# Fitting a minibinder to a nicotinate nucleotide adenylyltransferase

A surface that mixes a little exposed hydrocarbon with charged groups and polar loops poses a chemical problem: a binder must cover the nonpolar parts while compensating the polar ones for the water they lose. The site considered here, on nicotinate (nicotinamide) nucleotide adenylyltransferase from Anaerobiospirillum, was such a surface.

Target sequence: MAYIALYGGSFNPIHNGHIKTAIELIKNFKFDKLMFMPNASPPHKNTVKLPYDARMDMLKAALAECQDLPLEISTAEQDSSIAHYTYETLTELRKEHPNDRFAFIMGMDSLLALHTWKRGLEIIELCDIIVLNRPGYDLNDLIADTKECICHHLSASACKALNLSEHDPSACKTLNLSEHDPSACKTLNLKDDAPSDRAHLNMGEDAPSACDDLNICKNEPYCACGHQFHFAQNQDFDVSSTQLRELIASSPKQAPKQLYELLSGAVIDIIYSRHFYGAN

Starting minibinder, 91 residues: MEEIKKYLDEFSQKELKRYIYGSIIAARKLKLNPEDVSAALTPEERQAMKELVAKMKEKSKDKEKAKEFVDSLTEEEAETLGIYFQLLLGR

A model of the two together, with the target as the first chain:
Amino acid sequence: MAYIALYGGSFNPIHNGHIKTAIELIKNFKFDKLMFMPNASPPHKNTVKLPYDARMDMLKAALAECQDLPLEISTAEQDSSIAHYTYETLTELRKEHPNDRFAFIMGMDSLLALHTWKRGLEIIELCDIIVLNRPGYDLNDLIADTKECICHHLSASACKALNLSEHDPSACKTLNLSEHDPSACKTLNLKDDAPSDRAHLNMGEDAPSACDDLNICKNEPYCACGHQFHFAQNQDFDVSSTQLRELIASSPKQAPKQLYELLSGAVIDIIYSRHFYGAN
Amino acid sequence: MEEIKKYLDEFSQKELKRYIYGSIIAARKLKLNPEDVSAALTPEERQAMKELVAKMKEKSKDKEKAKEFVDSLTEEEAETLGIYFQLLLGR
Repeated sequence: MAYIALYGGSFNPIHNGHIKTAIELIKNFKFDKLMFMPNASPPHKNTVKLPYDARMDMLKAALAECQDLPLEISTAEQDSSIAHYTYETLTELRKEHPNDRFAFIMGMDSLLALHTWKRGLEIIELCDIIVLNRPGYDLNDLIADTKECICHHLSASACKALNLSEHDPSACKTLNLSEHDPSACKTLNLKDDAPSDRAHLNMGEDAPSACDDLNICKNEPYCACGHQFHFAQNQDFDVSSTQLRELIASSPKQAPKQLYELLSGAVIDIIYSRHFYGAN
Repeated sequence: MEEIKKYLDEFSQKELKRYIYGSIIAARKLKLNPEDVSAALTPEERQAMKELVAKMKEKSKDKEKAKEFVDSLTEEEAETLGIYFQLLLGR
């Protein structure tokens, strides 16, 4: 059984913030590998400006400089002629790898919009969810359904940190990640939502015995009873693809020196030789 | 587009309005450009959607006003905004 992280995104372009975040997550969660999963531009959206293959070329170039790391690329969403829904993509990946456990990595922006994703609040039934926490986002902005989903799938330590209760009238305020009552957490996780591969859930330290009380494990990334939400503190790698695209557009003739701190040299070479993002 | 409508058809009107309210709050935090809606819409559908989105932006400047706006939506308006947020935010 392998623990595989999936890092979905546009990667437009892939940058050192993505790579550094991936490395930190592999270390902290002990993933056997992490797969970057670039999305295709959906046919009904006009938000991604470079085609999939161009973004893939840059991703491959960046990872060629990281050969000693367990970083891979998934092409699961490469077909630009169809809409890709994350729930369906994860369903197919689980069928292809029935003995593996997955974690899906998302930003706070994705968490805020998760209710808009097709069966988005059911993704937790397929894999763990790791949310990259960022300043400027407030968990009180989540709709109640998303808050309830998070509450039902927290580890014991995360429940303690979140100060959540199933029927708290001030639930929106309590999702500011304050301390959480452990007994309320046990109540919220009475359902048996464990994945079909329950043996994988006991790979960590001494997890609670079977799903008898359906407790979230206090010190383990894997609950014996199911998948969990985790909130990761990787804020030191605050790099924005939008800021990078603006920097390139403002320096069309030559990559500025600071760009080499934010992108791999191979990616910069592709951007400037192929005239991406306004490079000339 | 048919898949988006099938998904939204699973919601009751109360559920759809809750979905829209959450989407308004998320969109404000994400600073998304509502004009980047898919070309899959006819010019008439796109224009009607743009007019409704403009009304939403004017009338939903805080959480209390957003809830009032959502509560006032007709079934047709709620369906239109549901499609809009699926196009803008859906995955």

All structures were modeled, and all binding outcomes were predicted from them rather than measured. Each design was compared with its parent, the best binder up to that point, and every replacement was made in the binder.

## 1. R18K and R91Q

Following R18K and R91Q, the binder was predicted to bind less tightly. In helix 2, K18 preserved the salt bridge that R18 had made with target D145. At the C terminus, Q91 still lay against target W117, but its backbone hydrogen bond moved from target T86 to K118. Binder K63 also gained a hydrogen bond to the backbone of target N140. Losing either arginine's broad, charged guanidinium group may have mattered, but the effects could not be separated. The parent was retained.

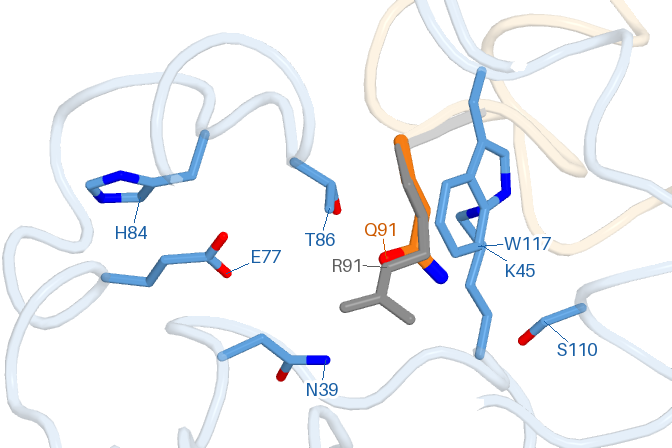
R91Q is shown with the old side chain in gray, the new one in orange and target residues, including T86 and W117, in blue. Only one of the repeated predictions is pictured each time, with dashes for its possible hydrogen bonds; only those that persist from model to model count as bonds in the text.

## 2. L89Q

When modeled, L89Q appeared to impair binding severely. L89, in helix 6, had rested against target A113 and T116 and hydrogen-bonded to T116 through its backbone. Glutamine kept only the packing with T116, and a new hydrogen bond from binder R91 to target T86 did not compensate. The methyl groups of alanine and threonine offer a small nonpolar patch, which probably suited leucine much better than an amide. L89 was kept.

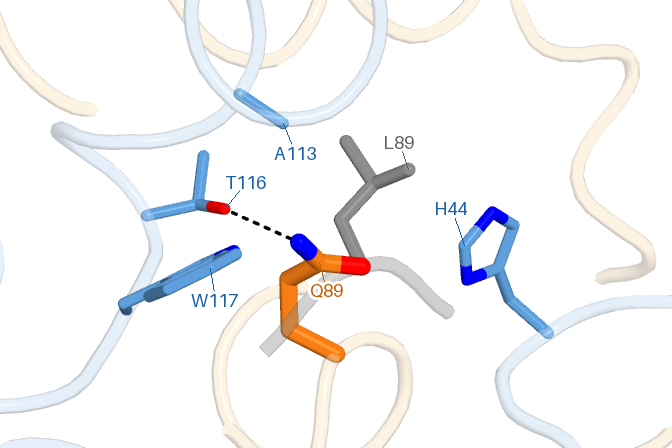
L89Q is shown with target H44, A113, T116 and W117.

## 3. S38D and A39Y

Once S38D and A39Y were introduced, the predicted interaction persisted essentially unaltered. Both original residues, in helix 3, had only grazed the target loop spanning H44 to N46. D38 made no stable contact, whereas Y39 lay across target H44, K45 and N46. The added contact may have been worth little, or the aspartate may have offset it. Neither replacement was carried forward.

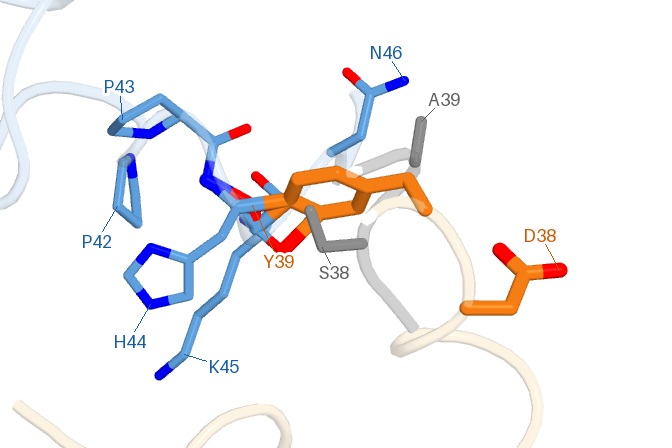
S38D and A39Y are shown beside target residues P42 to N46.

## 4. Y7Q

The binder bearing Y7Q outperformed the parent in predicted binding. Tyrosine and glutamine at this helix 1 position both packed against target K118, so the contacts did not explain the gain. A flexible, polar side chain may simply have been a better neighbor for lysine than a bulky ring. This design became the parent.

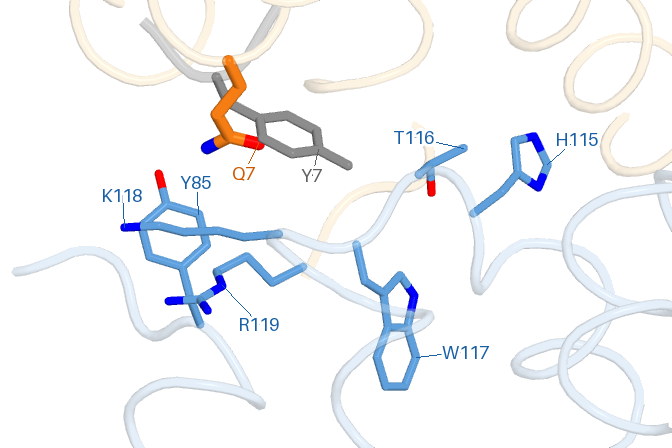
Y7Q is shown with target Y85 and residues H115 to R119.

## 5. Y19L and R91W

Y19L and R91W produced far looser predicted binding than the parent showed. Y19, in helix 2, had packed against target H115 and T116, with a backbone hydrogen bond to H115. In this parent, R91 lay against target W117 and made a backbone hydrogen bond with target K118. The new binder could not be placed reliably on the target, leaving its contacts unknown. Removal of the tyrosine ring, exchange of a flexible cation for a rigid indole, or both could have been responsible. Both replacements were discarded.

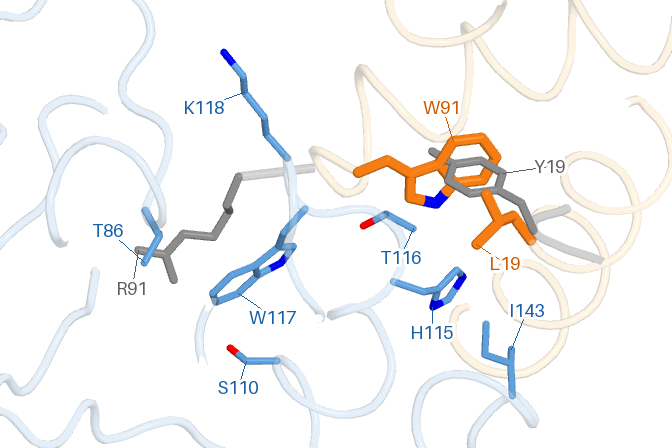
Y19L and R91W are superimposed on the parent's pose, near target H115, T116, W117 and K118.

## 6. E35D

Following E35D, the binder was predicted to hold the target more tightly. Neither residue at this helix 3 position made a persistent target contact, so no direct interaction accounted for the result. Aspartate keeps the charge on a shorter side chain and may have altered the local shape of the helix. The replacement was carried forward.

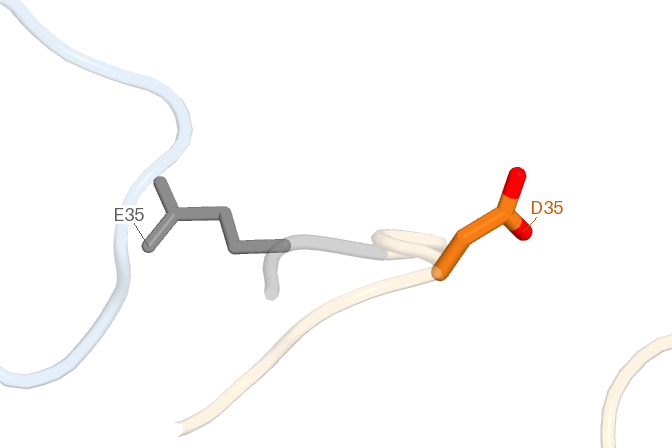
E35D is shown with the old binder superimposed on the new pose and no target residue near enough to draw.

## 7. V37Y

Modeling V37Y indicated impaired binding. V37, in helix 3, had made no lasting target contact, and tyrosine only brushed target H44. Elsewhere, binder L87 gained packing against H44, while binder L89 lost a backbone hydrogen bond to target W117. Accommodating the large ring may therefore have shifted helix 6. The parent was unchanged.

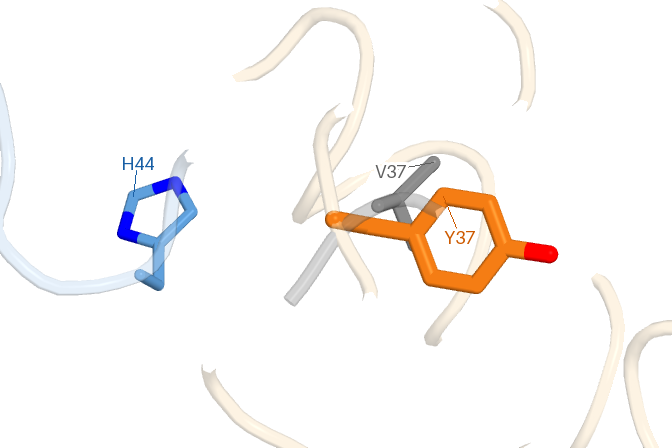
V37Y is shown near target H44, with the old binder superimposed on the new pose.

## 8. I20V and L30Q

Once I20V and L30Q were introduced, the computed interaction strengthened. Position 20, in helix 2, had no stable target contact before or after. In the following loop, L30 had packed against target D109 and Y137, and glutamine gave up those contacts. Meanwhile, binder S38 gained a hydrogen bond to target N46, and binder L87 gained packing and a backbone hydrogen bond with target H44. The binder may have settled toward that loop, although neither replacement could be credited alone. Both entered the parent.

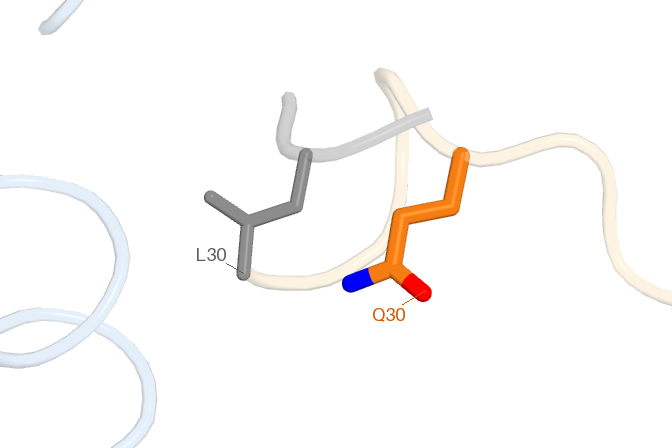
L30Q is shown with the old binder overlaid on the new pose and no target residue within drawing range.

## 9. L88M

The binder bearing L88M was predicted to perform like the parent. Both residues at this helix 6 position hydrogen-bonded to target K45 through the backbone, which plausibly explained the tolerance for a similar nonpolar side chain. Binder A39 lost its packing against target H44 without evident cost. L88 was retained.

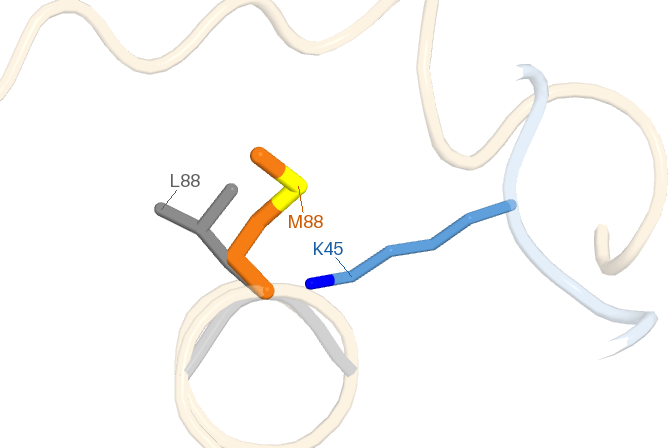
L88M is shown beside target K45.

## 10. Q86Y

Compared with the parent, Q86Y produced roughly equivalent predicted binding. Binder Q86, in helix 6, had made only glancing contact with target T116. Tyrosine also reached target Y85 and K118, but just as lightly, and probably buried too little surface to help. It was not adopted.

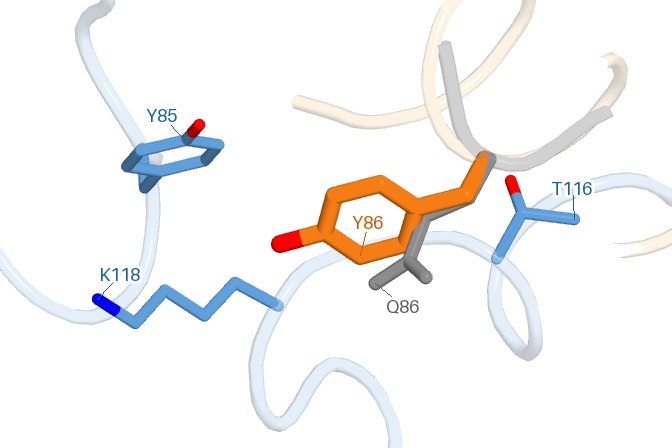
Q86Y is shown with target Y85, T116 and K118.

## 11. K29N and V37I

Following K29N and V37I, the binder was expected to bind about as tightly as the parent. Loop residue K29 had hydrogen-bonded to the backbone of target G136 and lain against target Y137, which the shorter asparagine scarcely reached. I37 skimmed target H44, as valine had, and also K45. The lysine contacts thus seemed dispensable, unless isoleucine masked their loss. Neither replacement was kept.

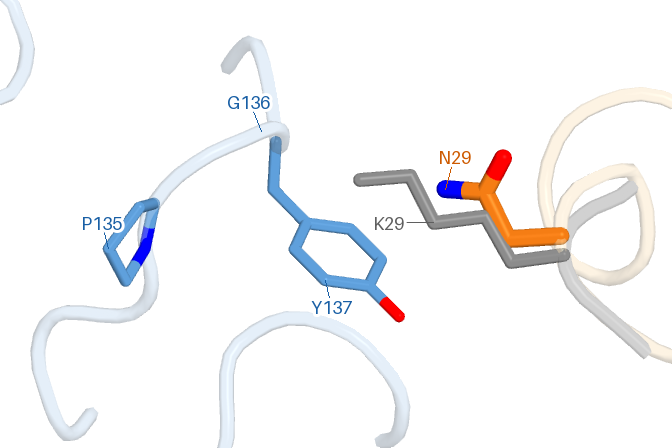
K29N is shown with target P135, G136 and Y137.

## 12. A39Y and G90H

Modeled together, A39Y and G90H appeared to impair binding greatly. A39 had packed against target H44; Y39 covered target P43, H44 and K45 and hydrogen-bonded to their backbone. In the binder's tail, G90 had only grazed the target, whereas H90 packed against target Y85, W117 and K118 and bonded to the backbone of T116 and K118. However, the hydrogen bonds from binder S38 to target N46 and from the binder L87 backbone to target H44 disappeared.

The added bulk may have displaced a better arrangement. Tolerance of A39Y in design 3 cast suspicion on G90H, but that design had a different parent and a different accompanying replacement. The pair was discarded.

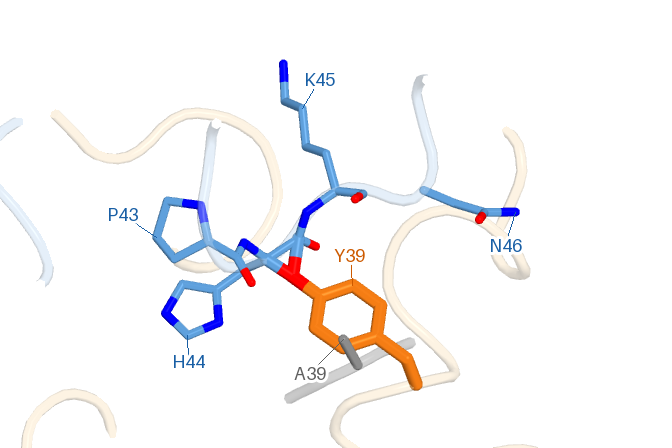
A39Y is shown with target P43, H44, K45 and N46.

## 13. I25R

With I25R introduced, the predicted strength of the interaction stayed about the same. Arginine preserved this helix 2 position's packing against target D141 and added a salt bridge to it, while binder K29 gained contacts with target P135 and G136. The cost of removing water from the charges may have canceled their attraction, as often happens at protein surfaces. I25 was retained.

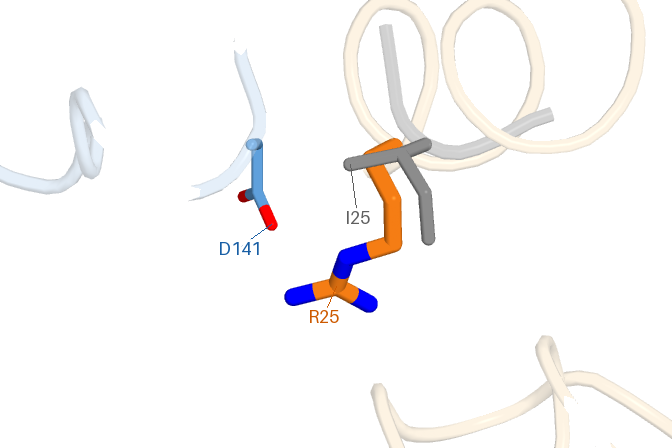
I25R is shown beside target D141.

## 14. L89V

The binder bearing L89V fell far below the parent in predicted binding. Leucine had packed against target A113 and T116 and made a backbone hydrogen bond to target W117. Valine hardly reached these residues, and binder A39 lost its packing against target H44. Together with L89Q, this suggested that the position needed reach as well as nonpolar character. L89 was kept.

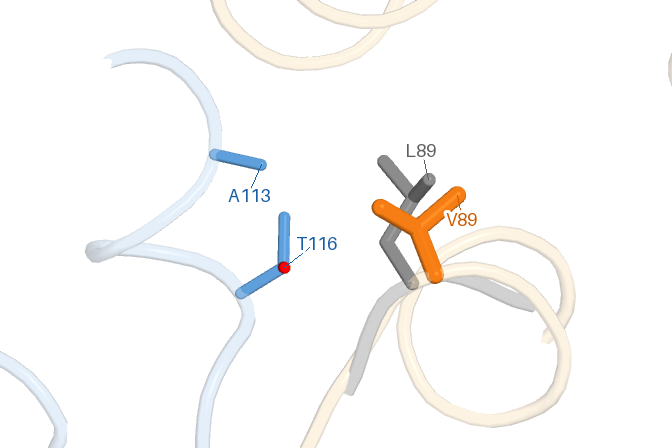
L89V is shown with target A113 and T116.

## The resulting binder and the demands of the site

Design 8 was the best overall, carrying Y7Q, I20V, L30Q and E35D. Its predicted binding was far better than that of the starting binder, and its interface was modeled with confidence.

Final sequence: MEEIKKQLDEFSQKELKRYVYGSIIAARKQKLNPDDVSAALTPEERQAMKELVAKMKEKSKDKEKAKEFVDSLTEEEAETLGIYFQLLLGR

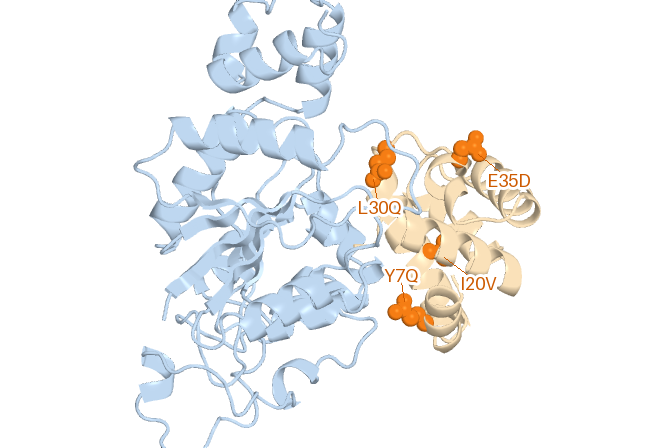
The final complex is shown with the target in pale blue, the binder in pale orange and the side chains that differ from the start as orange spheres.

The predictions most clearly favored leucine at binder position 89, against target A113 and T116. They also supported keeping the aromatic Y19 against target H115 and T116, R91 against target W117, and R18 opposite target D145, although these were changed only in paired replacements. In the final model, binder S23 hydrogen-bonded to target H115, the small A26 fitted against target L112 and A113, and binder K63 paired with target D141. The target loop from H44 to N46 was held by backbone hydrogen bonds from binder D35, D36, L87 and L88, a hydrogen bond from S38, and packing from A39, A40 and L87.

Around these contacts, the predictions favored smaller or more polar residues: glutamine at binder position 7, aspartate at 35, and valine at 20 together with glutamine at 30. An extra salt bridge at 25 or a ring at 86 brought no predicted benefit. The changes they disfavored were a polar or shorter residue at 89, tyrosine at 37, and simultaneous enlargement of positions 39 and 90, even though that enlargement created new contacts.